Designing a minibinder against rRNA adenine N(6)-methyltransferase

The target is a tetrapod rRNA adenine N(6)-methyltransferase, possibly a single domain of it.

Target sequence: MEQDKIVRKAGNLKNAYVCEVGPGPGGITRAILNANAEELLVVEKDTRFIPGLKMLNEASMGKMRVVHGDILTYRMERAFPNHLRKAWEDDPPNVHIIGNLPFNVSTPLIIKWLEDMANRTGPFTYGRTQMTLTFQHEVAEVRSTLP

Starting binder sequence: DEKLEEKSKLARKILKIIIKVAKKHGWTLHIIIKFKGNVLDKDGNLIIIALKITIKDPDGKDLSIIRIIVDDDDDGEELDLIINNDDLN

Structure prediction before any mutation:
């Protein structure tokens, strides 16, 4: 239910091209697929979650892609088909970023995306791409090993 | 709860960053902040449970919408703010 709330706050995702950042065990991932997204790219750095995400991919009937990688370095400008690109003056593209972010990544990622927005690079090469973000509770306290 | 306060502080930090970058670029921000009702954190600050930030360029055209959701299950009070590039005036 919490995952459904985040997806509803993102708006209508039917036929949308979605990049999900930090999908973890795939709760929000399932909600995005259930919202009839046209394509769902998930980017996950933590190896522990990749097998579960690949199982969801198998069930997605070709609508999902799983990238084991770091969103900070992922080339978002190449993520989706060129026909989605809109002029900045047009209505926003049907392209969405949805993320459940760990605390340690959220600040640098937001800064990066704000710079991308100013330069119309990265995810904003598609136009006025929308973002819906939440923050993970987990792991920062348990991983009190030094950074 | 302590985790809610930590997430609220992070959301506040991110909002400050967005405002700073917006001022640098002359963007206008329409910010809707939802606070947890009748509760303050241990430092006396309101607890942010959701943010919706609509960013407009200097010509008034929408750039993007950023939503930060901390905990939107609670009844909350909303604050509607407009920070535009003319606040330099």
């Amino acid at each position: 239910m919490e995952q459904d709330k985040i997806v509803r706050k993102a708006g209508n995702l039917k036929n949308a091209y979605v990049c999900e950042v930090g999908p973890g065990p795939g709760g929000i991932t399932r909600a995005i697929l259930n919202a009839n997204a046209e394509e769902l790219l998930v980017v996950e750095k933590d190896t522990r979650f990749i097998p579960g995400l690949k199982m969801l991919n198998e069930a997605s009937m070709g609508k999902m892609r799983v990238v084991h990688g770091d969103i900070l370095t992922y080339r978002m400008e190449r993520a989706f088909p060129n026909h989605l690109r809109k002029a900045w003056e047009d209505d926003p593209p049907n392209v969405h970023i949805i993320g459940n972010l760990p605390f340690n990544v959220s600040t640098p990622l937001i800064i990066k995306w704000l710079e991308d927005m100013a330069n119309r690079t990265g995810p904003f090469t598609y136009g006025r791409t929308q973002m819906t973000l939440t923050f993970q509770h987990e792991v920062a306290e348990v991983r009190s090993t030094l950074p | 709860d302590e985790k809610l306060e930590e997430k609220s502080k992070l959301a506040r930090k991110i909002l400050k960053i967005i405002i700073k970058v917006a001022k640098k670029h002359g963007w206008t921000l329409h910010i809707i902040i939802k606070f947890k009702g009748n509760v303050l954190d241990k430092d006396g600050n309101l607890i942010i449970i959701a943010l919706k930030i609509t960013i407009k360029d200097p010509d008034g055209k929408d750039l993007s919408i950023i939503r930060i959701i901390v905990d939107d299950d609670d009844d909350g009070e909303e604050l509607d703010l407009i920070i535009n590039n003319d606040d330099l005036n």

All structures and binding outcomes described here are computed predictions, not measurements.

With L63Y and I68Q in place, the target is predicted to be engaged far less well than by the starting binder, our initial baseline. Both positions lie in the binder's third strand. Leu63 nestles against target Trp88 and Met117, whereas tyrosine only grazes Trp88 and Arg128. Gln68 still meets target Phe135, but binder Ile69 loses its backbone hydrogen bonds to Leu133 and Thr134. Either change could be responsible.

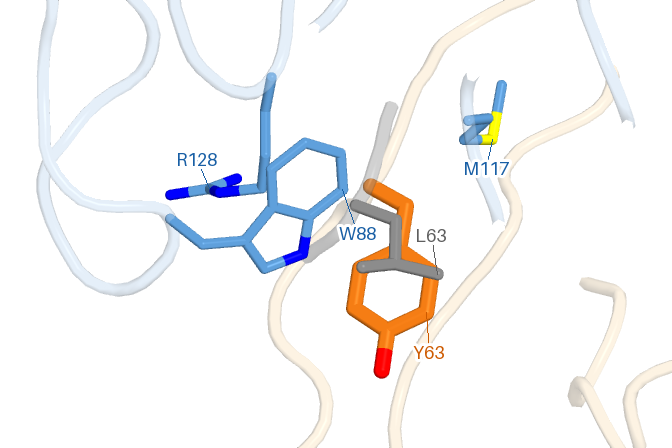
L63Y beside target Trp88, Met117 and Arg128, with the old side chain gray, the new one orange and target residues blue. In every panel, a dashed line is a polar contact in that particular model; the description keeps to bonds found in a majority of the models.

If the baseline is edited by L63V and D72S, it is expected to bind about as strongly. Valine preserves the nonpolar contact with target Trp88 and Met117. In the loop after the strand, position 72 trades a salt bridge with target Lys9 for a hydrogen bond to Glu2, perhaps an even exchange. Neither change is kept.

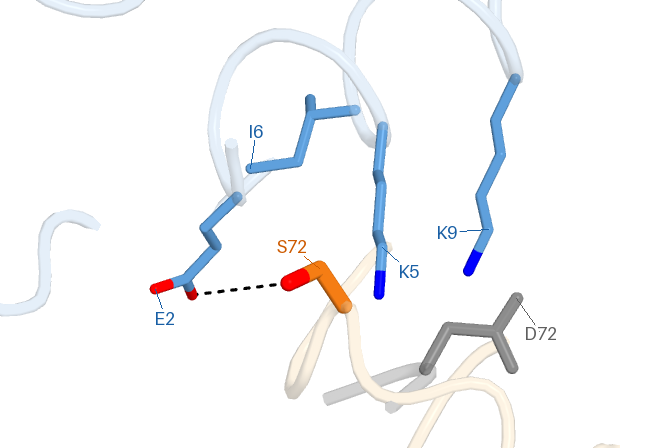
D72S with target Glu2, Lys5, Ile6 and Lys9.

Against the target, the design with D62I and R67L performs on par with the baseline in the prediction, and is set aside. Loop position 62 still bonds to target Arg128, and strand position 67 to Met131 and Leu133. These are backbone hydrogen bonds, which different side chains can support. Losing the bonds from binder Arg67 to target Lys9 and from binder Ile69 to target Thr134 has no evident net cost.

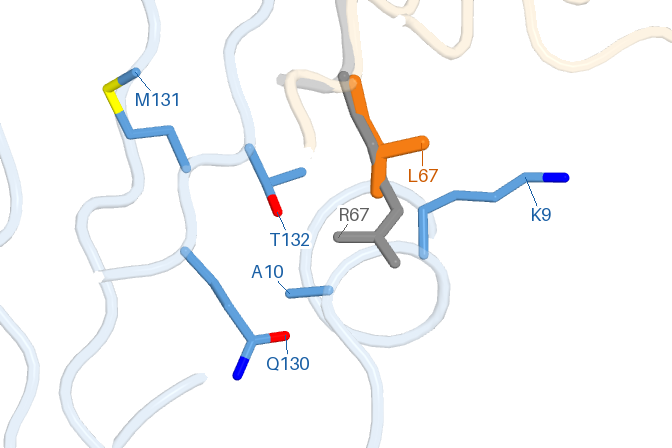
R67L with target Lys9, Ala10, Gln130, Met131 and Thr132.

With D71G in place, modelled binding is about as good as the baseline's. Neither aspartate nor glycine makes lasting contact with the target from this loop position. Binder Asp74 gains a salt bridge to target Lys5, but the baseline stands.

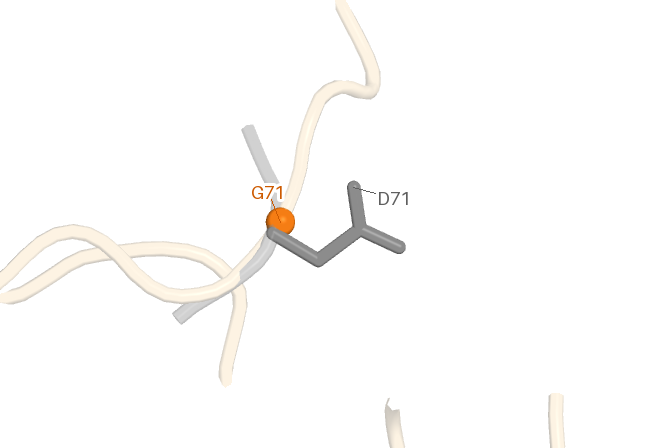
D71G, with no target residue near enough to be drawn.

If the binder carries W27L, its predicted affinity is about the same. Trp27, in the loop after the first helix, covers target Leu114, Met117 and Ala118, while the smaller leucine only brushes Leu114. Other contacts rearrange, with binder Ile18 reaching target Ile110 and binder His25 reaching Glu115, which may offset the loss. Tryptophan is retained.

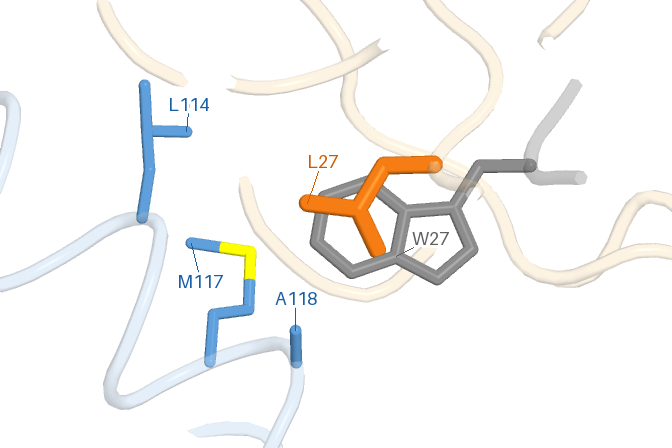
W27L with target Leu114, Met117 and Ala118.

The design with K7R and L10I, both in the first helix, is predicted to match the baseline. Arg7 gives up the lysine's packing on target Phe103 and His137, keeps the hydrogen bond to the Phe135 backbone and adds one to Thr134. Ile10 lies against target Phe103 and Phe135 as leucine does, consistent with a conservative swap. Neither is adopted.

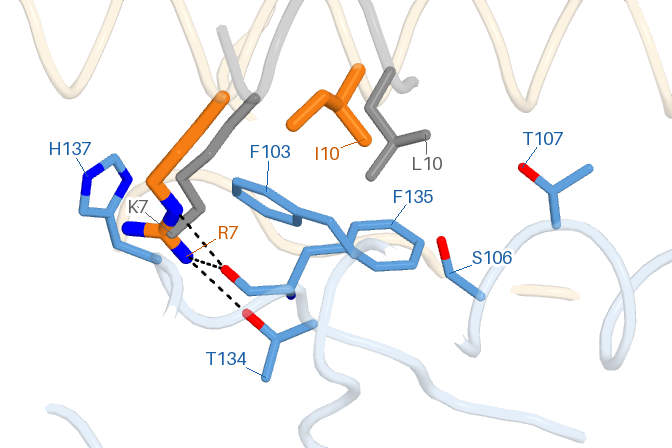
K7R and L10I with target Phe103, Ser106, Thr107, Thr134, Phe135 and His137.

With V21Q and D72W in place, the target is engaged about as well as before in the model, so the baseline holds. On the helix, Gln21 maintains the contact with target Leu114. Trp72 forfeits the salt bridge to target Lys9 but spreads over Glu2, Lys5, Ile6 and Thr134. That broader contact may compensate, though binder Ile69 loses its bond to target Thr134.

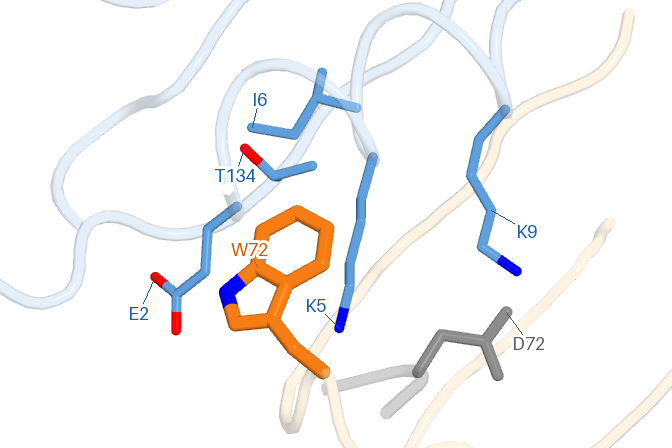
D72W with target Glu2, Lys5, Ile6, Lys9 and Thr134.

If the baseline is edited by L10Q and R67D, it is predicted to bind more strongly. Gln10 retains the leucine's packing on target Phe103 and Phe135, and its amide adds hydrogen bonds to Ser106 and the Phe103 backbone. Binder Ile14 also reaches target Ser106. Asp67 loses the arginine's bond to the backbone of target Lys9 but preserves the strand pairing, and its negative charge may suit the neighborhood of that lysine. The credit cannot be divided between the changes, and both enter the new baseline.

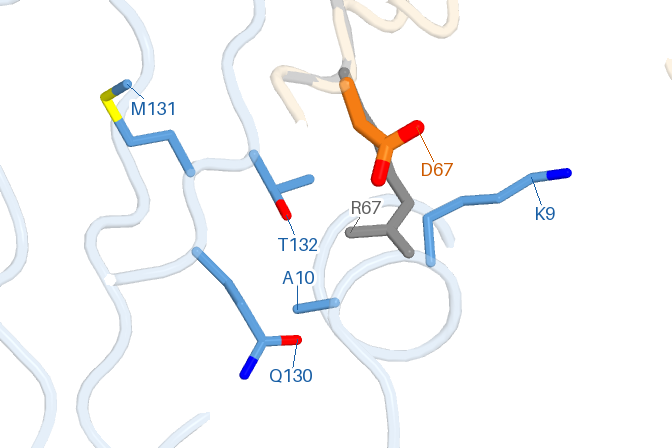
R67D with target Lys9, Ala10, Gln130, Met131 and Thr132.

Against the target, the design with L63F and S64N is computed to perform far worse than this baseline. Phe63 still touches target Trp88 and Met117 and extends to Arg128. Its strand neighbor Asn64, however, lacks the serine's contact with target Met117 and its hydrogen bond to the Thr129 backbone. Binder Gln10 also loses target Ser106 and Phe135, suggesting that disturbing this end of the strand unsettles the helix.

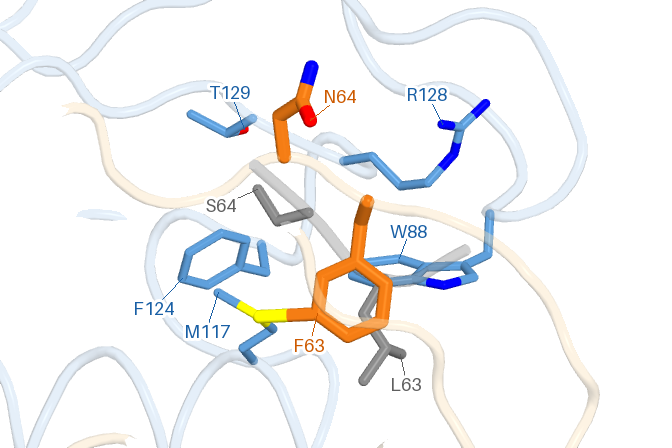
L63F and S64N with target Trp88, Met117, Phe124, Arg128 and Thr129.

With D71G now made in the current baseline, predicted binding is weaker. Position 71 again has no stable target contact, yet the binder shifts, pulling its Glu6 from target Phe103 and His137 and its Gln10 from Phe135. Local contacts do not explain why the same change was harmless earlier. The flexibility of glycine may matter more in this background.

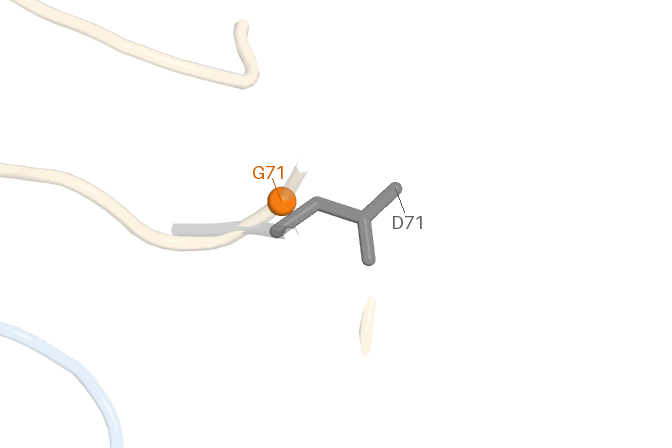
D71G, with the old binder overlaid on the new pose and no target residue close enough to show.

If the binder carries E6R, it is expected to bind just as strongly. Near the start of the helix, Glu6 rests on target Phe103 and His137, while arginine touches only Phe103. Charge appears to matter little here, and glutamate stays.

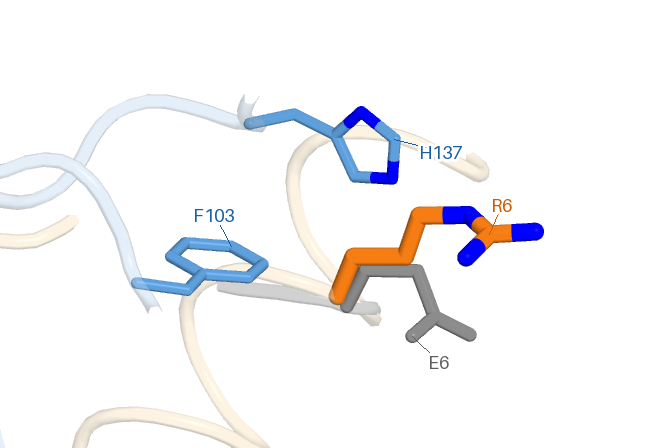
E6R with target Phe103 and His137.

The design with K7A and Q10L is predicted to perform worse than the baseline. Ala7 still touches target Phe103 and also meets His137. Leu10 contacts only Phe103 and cannot make the glutamine's side-chain hydrogen bonds. The binder shifts, and its Ile14 leaves target Ser106. This fits a useful role for Gln10, although K7A may share the blame.

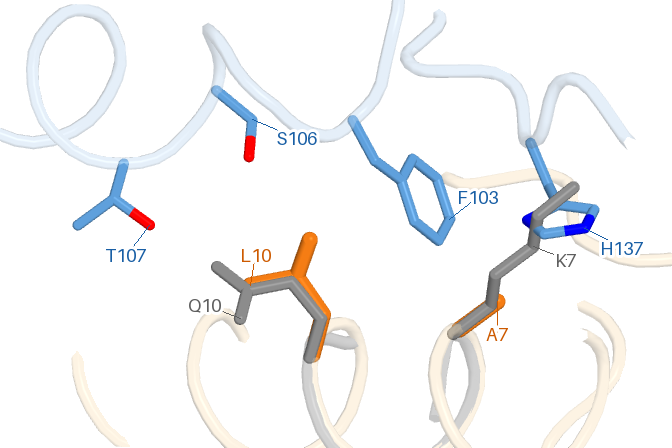
K7A and Q10L with target Phe103, Ser106, Thr107 and His137, the old binder overlaid on the new pose.

With D72N in place, the target is engaged less well in the model. In this baseline Asp72 lies against target Lys5 and hydrogen bonds to it through the backbone, whereas asparagine finds no consistent partner. The pose moves, and binder Gln10 loses its bond to target Ser106. The negative charge may help position the loop here, although serine and tryptophan were tolerated alongside other changes in the starting binder.

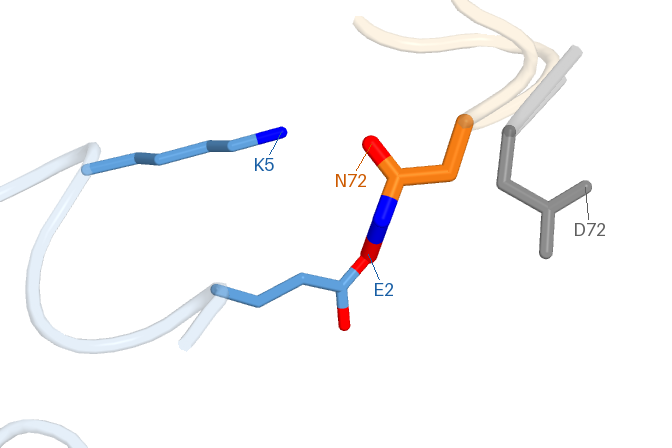
D72N with target Glu2 and Lys5, the old binder overlaid on the new pose.

If the baseline is edited by Q10K and I65H, it is predicted to bind less strongly. In the strand, His65 forms backbone hydrogen bonds with target Met131 and Leu133, where isoleucine makes only glancing contact with Gln130 and Met131. Binder Lys10, however, keeps only the packing on target Phe103, losing the hydrogen bonds and the Phe135 contact. Weaker anchoring of the helix plausibly outweighs the added pairing, though neither change is tested alone.

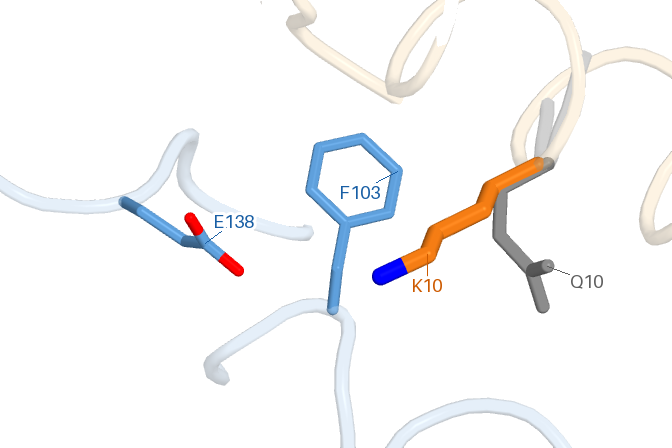
Q10K with target Phe103 and Glu138, the old binder overlaid on the new pose.

Against the target, the L63I design performs far worse than the baseline in the prediction. Isoleucine still contacts target Trp88 and Met117, but far away binder Glu6 loses target Phe103 and His137, and binder Gln10 loses its bond to Ser106. The local contacts do not explain so large an effect. Neither can branching near the backbone alone, since valine was tolerated in an earlier design.

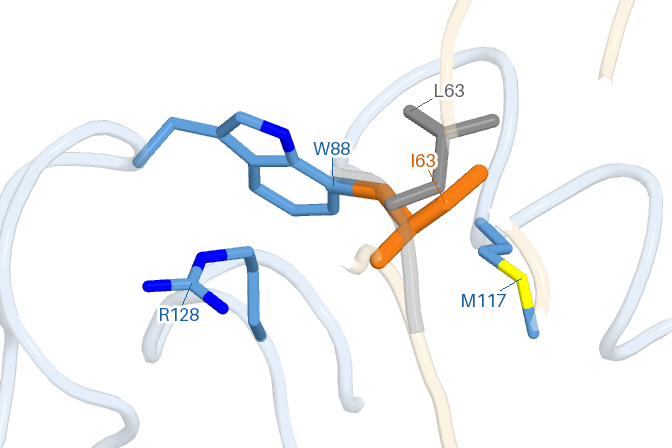
L63I with target Trp88, Met117 and Arg128.

With I17V in place, the target is predicted to be engaged better than by the baseline. In mid-helix, Ile17 touches target Thr107 and Ile111, while valine touches only Ile111. Binder Ile14 now reaches target Thr107, and binder Ile18 reaches Ile110, so the shorter side chain may let the helices settle together. The change is kept.

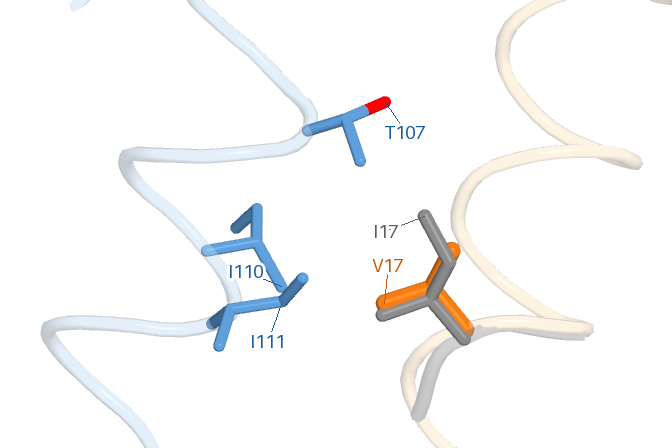
I17V with target Thr107, Ile110 and Ile111.

The best design overall carries L10Q, I17V and R67D. It is predicted to bind far better than the starting binder, with a confidently modelled interface.

Final binder sequence: DEKLEEKSKQARKILKVIIKVAKKHGWTLHIIIKFKGNVLDKDGNLIIIALKITIKDPDGKDLSIIDIIVDDDDDGEELDLIINNDDLN

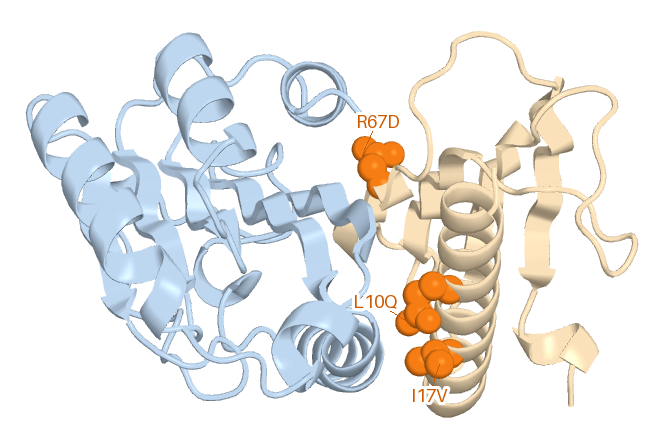
The final complex, with the target pale blue, the binder pale orange and side chains that differ from the start as orange spheres.

For this target, the predictions favor a binder that lays a helix along the surface from Phe103 to Ala118 and pairs a strand with Met131 through Thr134. On the binder's helix, they favor glutamine at position 10, which combines aromatic packing with hydrogen bonds, and nonpolar side chains at 14, 17 and 18 against target Ile110, Ile111 and Leu114, with the smaller valine at 17. Binder positions 6, 21 and 27 appear more forgiving.

On the binder's strand, they favor Leu63 against target Trp88 and Met117, the small hydroxyl side chain of Ser64 beside target Thr129, and intact backbone pairing from 65 to 69. Asp67 is favored in company with Gln10, and nonpolar Ile68 remains against target Phe135. The predictions argue against isoleucine at binder position 63, and more tentatively against aromatic rings there or leucine or lysine at 10, which were tried only with other changes. Once Gln10 and Asp67 are present, they also disfavor glycine at 71 and asparagine at 72, so both loop aspartates are best retained.